# Designing a Nanobody Against a Bacterial STAS/SEC14 Domain-Containing Protein

The target is a STAS/SEC14 domain-containing protein from bacteria.

Target sequence: MNPEVSFDHPSRIITMRFVGTVNYDTLIGFMTHLLEHPEFNQEYDGICDTRDAVLELSYEDLIKFRAWLETRDRDGKSRGRWAIVADTNLNYATSRMWEGLSAGYYASLRVFKNEEDALAWLHARA

Starting nanobody, numbered straight along the chain: EVQLVESGGGLVQTGGSLRLSCTASGSISSFDLMGWYRQVPGTQYELVAGIFSGGYTFYEDSVKGRFTISRDNAKNTLYLQMNSLKPEDTGMYYCAGLSRRNRAISWGQGTQVTVSS

Predicted structure:
Amino acid sequence: MNPEVSFDHPSRIITMRFVGTVNYDTLIGFMTHLLEHPEFNQEYDGICDTRDAVLELSYEDLIKFRAWLETRDRDGKSRGRWAIVADTNLNYATSRMWEGLSAGYYASLRVFKNEEDALAWLHARA
Amino acid sequence: EVQLVESGGGLVQTGGSLRLSCTASGSISSFDLMGWYRQVPGTQYELVAGIFSGGYTFYEDSVKGRFTISRDNAKNTLYLQMNSLKPEDTGMYYCAGLSRRNRAISWGQGTQVTVSS
């Protein structure tokens, strides 16, 4: 099942909705699709919604993911603020790990338990 | 299946300290993630602090700076040092571990922490 990606150009927000099991290979495929999307804009903020997914990503997977992102840094990827919505204990813990391991890559990244709080944060001043 | 047993809970006054221990029946290196959860009866479990196999730690905002999670692989024990305790820290504290191999979650039976004013 493929993740859904949408672009709200008036608000300058990218929404990525994960479904099903997300492991390293599917994460890389999804991120490649996003970064090569014709509407992708590195200045937009983003929401990664994991509520319909199960994140099966280890510490080692996320270390590899960080390194992979850095190889693509020439495109100025993810200069905005990114919110992760995670409402299960597993997804929340995994997302908090990524929050720490991604320090310095995003303008800011935060983890929320519901979409309302994530949107409020993205609409608040930086 | 690795079993987890918590200890170290009790009654303490506001401003006091407690150290929780979580001893595993097998190697804690078998977990990719271990953490401490707490629950006030009738509410959902709140993840308080976690530590990953690589040593990365994280904390809920409400305890950051007051609580410290750590582990001793030789003793197969996870710790939570809780300082500057507040009445709102009162609850049942659970140790949990996420298996590296099959992603199964092991839970302990909990230890009560009560902080009096």

Every structure and every binding outcome described here is computed; none has been measured.

## 1. Isoleucine in place of Leu33

Leu33 sits in CDR1 of the starting design, our first reference. The model cannot place this reference on the target with confidence, so what Leu33 touches is unknown. Does moving the branch point of a greasy side chain, at constant size, matter here?

Result: The variant is less likely to bind, by the model, and the reference stays. The new pose is no more trustworthy than the old, so no contact explains the drop.

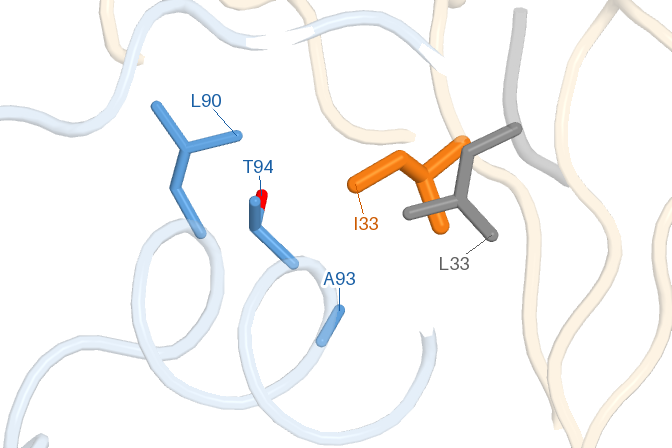
Isoleucine in place of Leu33, with the old side chain gray, the new one orange and the target's Leu90, Ala93 and Thr94 blue. Dashes in these pictures mark polar contacts in a single prediction; the text counts only contacts that most of the models share.

## 2. Methionine in place of Asp32

Next door in CDR1, Asp32 carries a negative charge; its partners are equally unknown. What happens when a flexible, uncharged side chain replaces it?

Result: The substitution is predicted to be harmful, and the reference is unchanged. With no dependable pose before or after, the reason stays open.

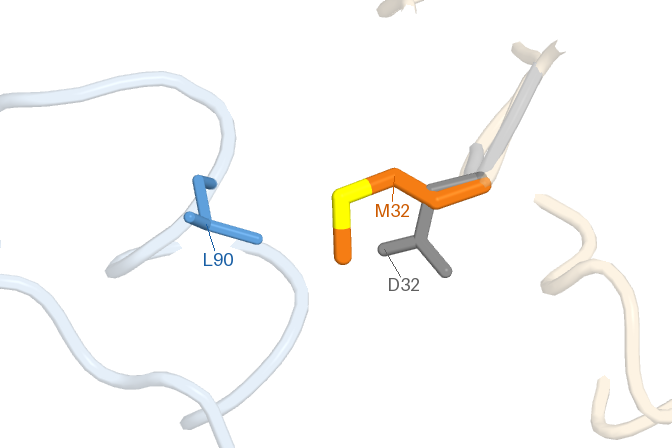
Methionine in place of Asp32, with the old binder laid onto the new pose, near the target's Leu90.

## 3. Glutamine in place of Gly54, glutamate in place of Phe58, aspartate in place of Arg103

Two of these positions lie in CDR2 and the third, Arg103, in CDR3. None has a reliable contact in the reference. Together the substitutions make the binding loops more polar and more negative. Does the target favor that?

Result: This variant ranks lower, and the reference holds. The model again offers no firm pose, and three simultaneous changes cannot be told apart.

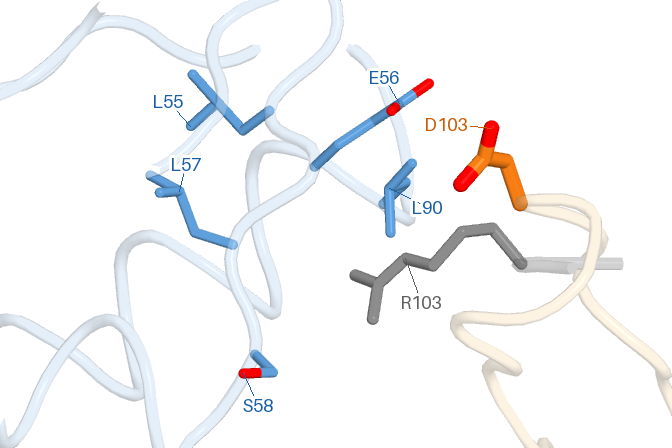
Aspartate in place of Arg103, near the target's Leu55, Glu56, Leu57, Ser58 and Leu90.

## 4. Methionine in place of Asp32, methionine in place of Tyr56, valine in place of Phe58

Asp32 returns, now with two CDR2 aromatics, Tyr56 and Phe58. Their contacts in the reference are still undetermined. Can aliphatic side chains stand in for aromatic ones?

Result: The combination is expected to reduce affinity, so the starting design remains the reference. Without a settled pose, the contacts cannot say which substitution is to blame.

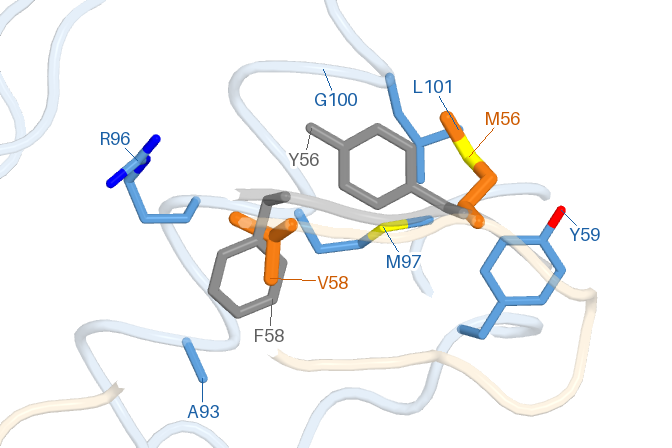
Methionine in place of Tyr56 and valine in place of Phe58, near the target's Tyr59, Ala93, Arg96, Met97, Gly100 and Leu101.

## 5. Tyrosine in place of Arg103

Back to CDR3, with one substitution alone. Arg103 is long and positively charged, and its contacts are unknown. What does an uncharged aromatic ring do in its place?

Result: The variant ranks far higher and becomes the new reference. Tyr103 now packs against the target's Glu56, Leu57, Ser58 and Leu90. A likely reason is that the ring offers a broad, uncharged surface to the two leucines.

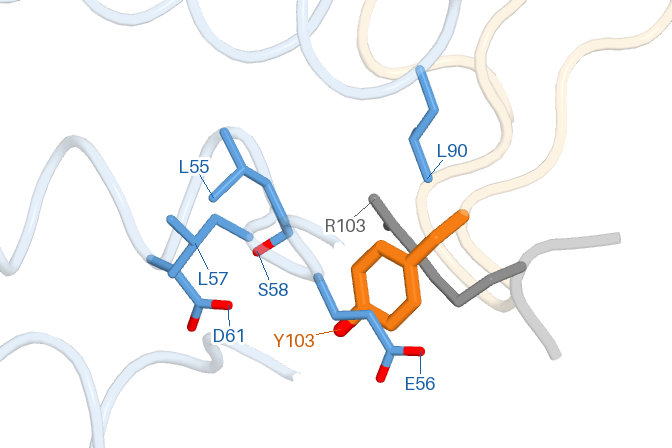
Tyrosine in place of Arg103, near the target's Leu55, Glu56, Leu57, Ser58, Asp61 and Leu90.

## 6. Isoleucine in place of Ser53, asparagine in place of Gly54, leucine in place of Ile105

In the reference, Ser53 in CDR2 makes only slight contact with the target's Tyr59, while Gly54 hydrogen-bonds to Tyr59 through its own backbone. In CDR3, Ile105 rests on the target's Asn89. What do two larger CDR2 side chains and a reshaped CDR3 one change?

Result: The trio is predicted to be helpful, and it is carried forward as the reference. Ile53 packs on Tyr59, Asn54 both packs on it and hydrogen-bonds to it, and Leu105 reaches Leu90 as well as Asn89. Framework residues join in: the Tyr37 side chain hydrogen-bonds to the backbone of Asn89, and Tyr45 packs on Asn89. Added side-chain surface probably helps, though the three shares cannot be separated.

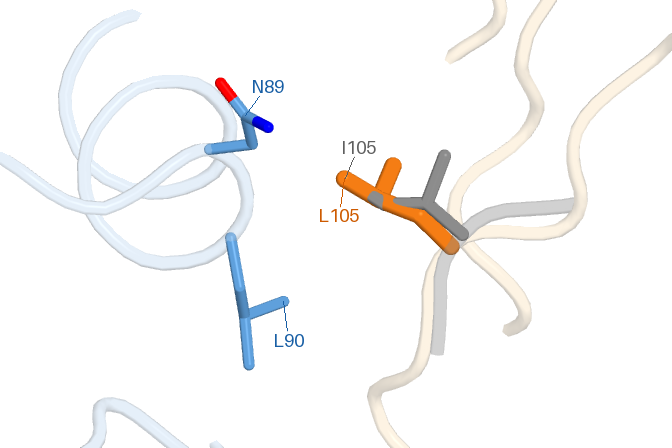
Leucine in place of Ile105, beside the target's Asn89 and Leu90.

## 7. Alanine in place of Phe52, glutamine in place of Tyr103

Phe52, in CDR2, packs on the target's Tyr59, Met97, Gly100 and Leu101. Tyr103 covers Glu56, Leu57 and Ser58. Both aromatics now give way to smaller side chains. Is the lost surface missed?

Result: The variant is more likely to bind, by the model, and takes over as the reference. Ala52 has only a faint contact with Met97, yet Gln103 keeps all three of its neighbors, and the binder's Leu33 moves from Met97 to Ala93. The contacts do not explain the gain, nor which substitution brings it.

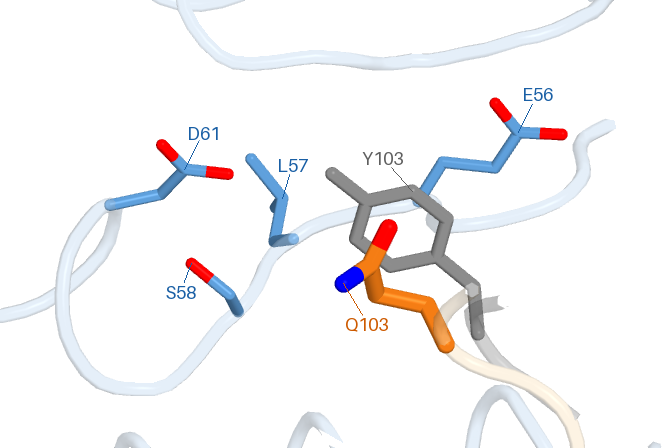
Glutamine in place of Tyr103, near the target's Glu56, Leu57, Ser58 and Asp61.

## 8. Threonine in place of Leu105

Leu105 packs on the target's Asn89 and Leu90. Can a smaller, more polar side chain hold that spot?

Result: The substitution is predicted to be harmful, and the reference stands. Thr105 keeps no lasting contact with the target. Tyr37 loses its hydrogen bond to the Asn89 backbone, Tyr45 loses the one its own backbone makes to Lys113, and Gln103 leaves Leu57. Threonine is probably too small and polar to replace leucine's greasy contact with Leu90.

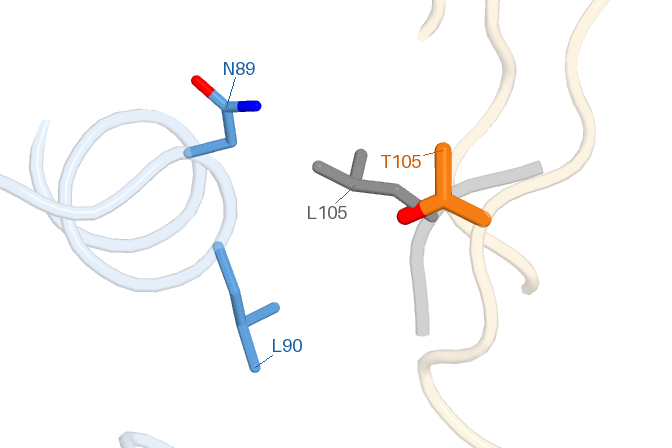
Threonine in place of Leu105, beside the target's Asn89 and Leu90.

## 9. Isoleucine in place of Leu33, valine in place of Ile53, phenylalanine in place of Tyr56

In the reference Leu33 packs on the target's Ala93, Ile53 on Tyr59, and Tyr56 on Gly100. Each substitution is conservative: a moved branch, a lost carbon, a lost hydroxyl. Do such small steps add up?

Result: The variant ranks lower, leaving the reference in place. Val53 and Phe56 keep their partners, while Ile33 packs on Met97 instead of Ala93. Contacts this similar do not account for the drop.

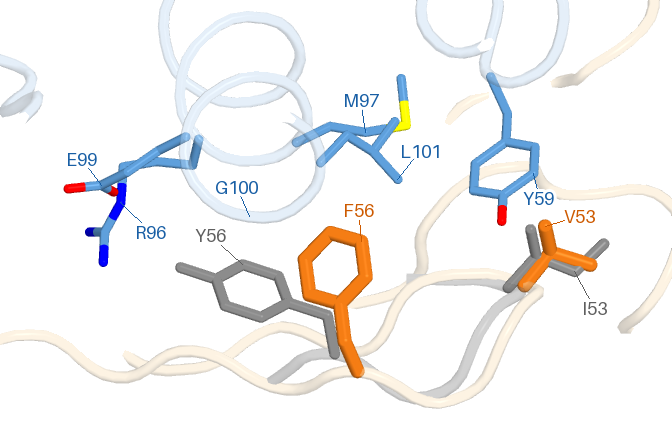
Phenylalanine in place of Tyr56 and valine in place of Ile53, near the target's Tyr59, Arg96, Met97, Glu99, Gly100 and Leu101.

## 10. Glutamate in place of Phe58

Phe58, in CDR2, packs on the target's Arg96. Glutamate carries the charge opposite to arginine's. Does that attraction make up for the ring?

Result: The variant is far less likely to bind, by the model, and the reference is kept. The confident pose itself disappears. The loss of phenylalanine's large, greasy surface seems to cost more than any charge attraction returns.

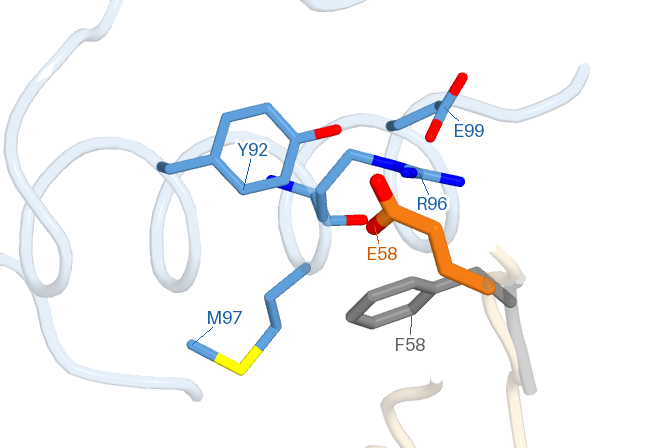
Glutamate in place of Phe58, with the variant laid onto the reference's pose, near the target's Tyr92, Arg96, Met97 and Glu99.

## 11. Valine in place of Ile53, glutamine in place of Phe58

Ile53 packs on the target's Tyr59 and Phe58 on Arg96. Would a neutral polar side chain at position 58 serve, with a slightly smaller one at 53?

Result: The pair is expected to reduce affinity greatly, so the reference does not move. Val53 still packs on Tyr59, and the Gln58 side chain hydrogen-bonds to the backbone of Arg96. But the whole pose shifts: Tyr37 lets go of Asn89 and Leu47 of Ala93. One hydrogen bond probably does not replace the packing of an aromatic ring.

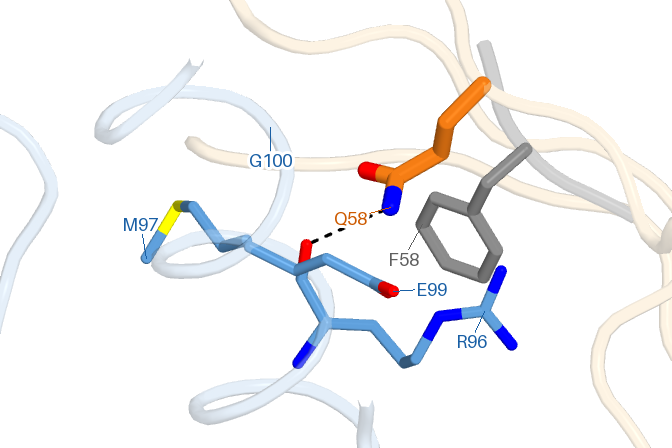
Glutamine in place of Phe58, near the target's Arg96, Met97, Glu99 and Gly100.

## 12. Arginine in place of Gln103, isoleucine in place of Leu105

Gln103 packs on the target's Glu56, Leu57 and Ser58; Leu105 on Asn89 and Leu90. What do a positive charge and a moved branch do to CDR3?

Result: This variant ranks lower, and the reference survives. The Arg103 side chain hydrogen-bonds to the backbone of Leu57 and packs on Ser58, but no longer on Glu56. Ile105 keeps Asn89 and loses Leu90, and Tyr37 loses its hydrogen bond to Asn89. Reduced packing may be the cause, though the two substitutions are not separated.

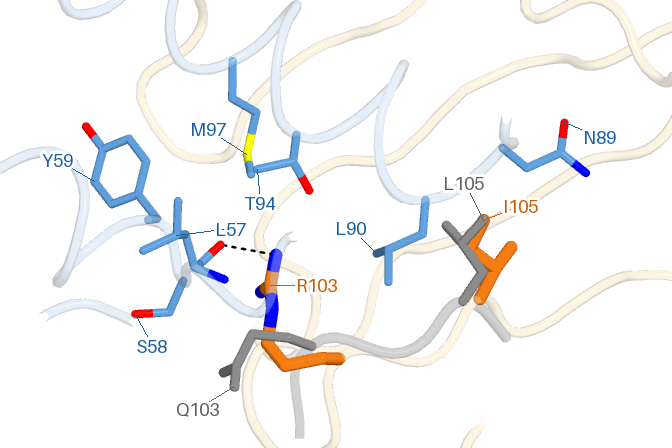
Arginine in place of Gln103 and isoleucine in place of Leu105, near the target's Leu57, Ser58, Tyr59, Asn89, Leu90, Thr94 and Met97.

## 13. Isoleucine in place of Leu33, glycine in place of Asn54

Leu33 packs on the target's Ala93 and Asn54 on Tyr59. Does the interface need a side chain at position 54 at all?

Result: The pair is predicted to be harmful, and the reference remains. Gly54 hardly meets Tyr59, and Ile33 turns to Met97. Glycine has no side chain to pack with, which may contribute, but Ile33 could share the blame.

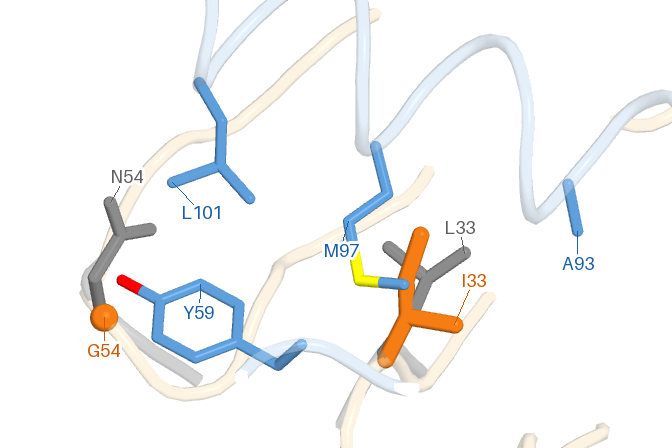
Isoleucine in place of Leu33 and glycine in place of Asn54, near the target's Tyr59, Ala93, Met97 and Leu101.

## 14. Isoleucine in place of Leu33, isoleucine in place of Leu105

Both leucines change to their branched isomer, one facing the target's Ala93, the other Asn89 and Leu90. Is leucine's shape itself important?

Result: The variant is less likely to bind, by the model, and the reference carries on. Oddly, Ile33 packs on both Ala93 and Met97, Ile105 keeps both partners, and Tyr56 gains a hydrogen bond to Glu99. Against that, the hydrogen bonds from Tyr37 to Asn89 and from Tyr45 to Lys113 vanish, and Leu47 leaves Ala93. These framework losses may outweigh the gains.

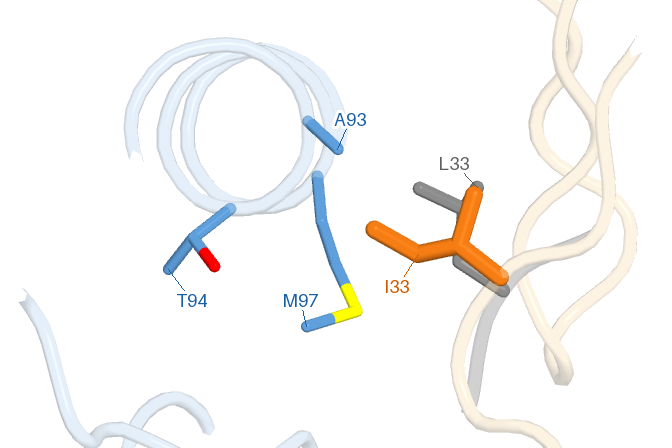
Isoleucine in place of Leu33, near the target's Ala93, Thr94 and Met97.

## 15. Isoleucine in place of Leu33, phenylalanine in place of Leu98, glutamate in place of Ala104

Leu33 packs on the target's Ala93. Leu98, in CDR3, only grazes Leu90, Thr94 and Met97, and Ala104 has no stable contact. Can a bigger ring at 98 turn a light touch into a firm one?

Result: The trio ranks far lower, and the reference stays put. Phe98 does pack on Asn89, Leu90 and Ala93, while Glu104 still finds no partner. Asp32, however, loses its hydrogen bond to the backbone of Tyr59 and its packing on Tyr59 and Met97. The larger ring may disturb its surroundings, but the combination does not prove it.

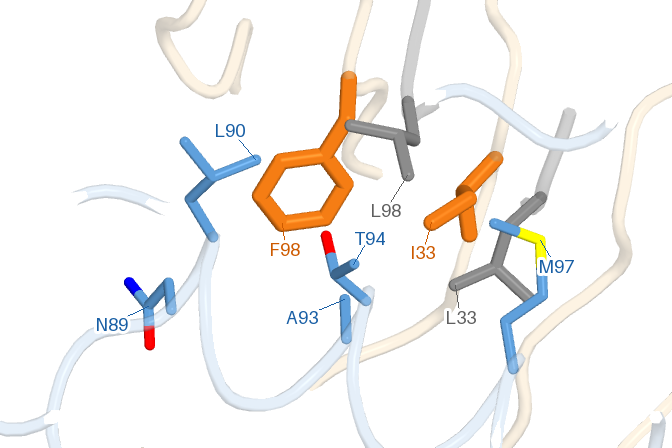
Phenylalanine in place of Leu98 and isoleucine in place of Leu33, near the target's Asn89, Leu90, Ala93, Thr94 and Met97.

## 16. Methionine in place of Leu33, valine in place of Ile53, tyrosine in place of Leu98

The reference contacts are as before: Leu33 on the target's Ala93, Ile53 on Tyr59, Leu98 lightly on Leu90, Thr94 and Met97. Does a ring that can also hydrogen-bond do better at 98?

Result: The variant is expected to reduce affinity greatly. Met33 and Val53 keep their partners. Tyr98 packs on Leu57 and Leu90 and hydrogen-bonds to the backbone of Leu57, and Arg100 forms a salt bridge with the target's Asp61. Yet Gln103 loses Leu57 and Ser58. Tyr98's bulk may crowd out Gln103, with the usual doubt about a triple change.

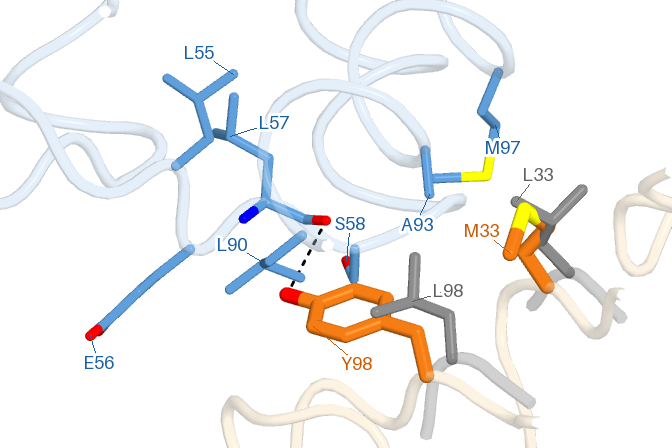
Tyrosine in place of Leu98 and methionine in place of Leu33, near the target's Leu55, Glu56, Leu57, Ser58, Leu90, Ala93 and Met97.

## The overall best

The best design is the variant from section 7, carrying Ala52, Ile53, Asn54, Gln103 and Leu105. It ranks far above the start, with a confident predicted interface.

Final sequence: EVQLVESGGGLVQTGGSLRLSCTASGSISSFDLMGWYRQVPGTQYELVAGIAINGYTFYEDSVKGRFTISRDNAKNTLYLQMNSLKPEDTGMYYCAGLSRRNQALSWGQGTQVTVSS

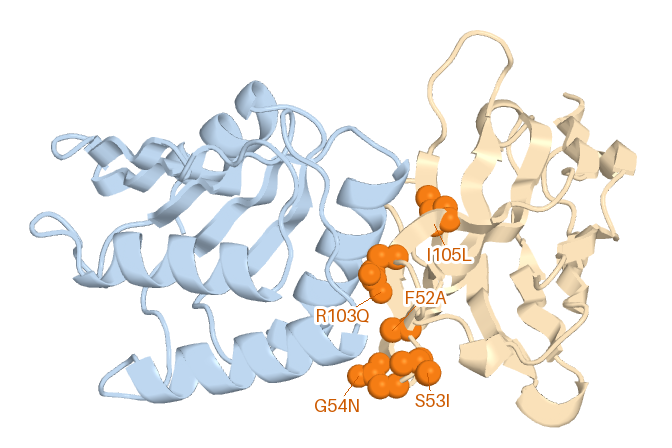
The whole final complex, with the target pale blue, the binder pale orange and the side chains that differ from the start shown as orange spheres.

## What this target wants from a binder

The predictions favor a large aromatic at position 58, against the target's Arg96. Glutamate alone there is heavily penalized, and the variants with glutamine or valine also fall. At 105 they favor leucine, against Asn89 and Leu90: threonine alone is worse, and isoleucine does worse in company.

At 103, an uncharged side chain that can pack on Glu56, Leu57 and Ser58 looks best. Tyrosine alone is a large gain over arginine, and glutamine is accepted alongside Ala52. Aspartate and a return to arginine both appear in losing combinations.

In CDR1, Leu33 and Asp32 are best left alone. Isoleucine at 33 and methionine at 32 each lose when tried singly, although without a reliable pose. In CDR2, isoleucine at 53 and asparagine at 54 suit Tyr59, but they were only tested in combinations. Position 52 tolerates alanine, and Leu98 is better not enlarged to an aromatic, again with companions clouding the verdict.

Finally, the framework matters in the model. Tyr37, Tyr45 and Trp107 meet Asn89, Leu47 packs on Tyr92 and Ala93, and the binder's Asp61 pairs with the target's Arg110. None of these was varied, but several losing variants loosen Tyr37, Tyr45 or Leu47. The predictions therefore favor loop changes that add packing without disturbing those framework contacts.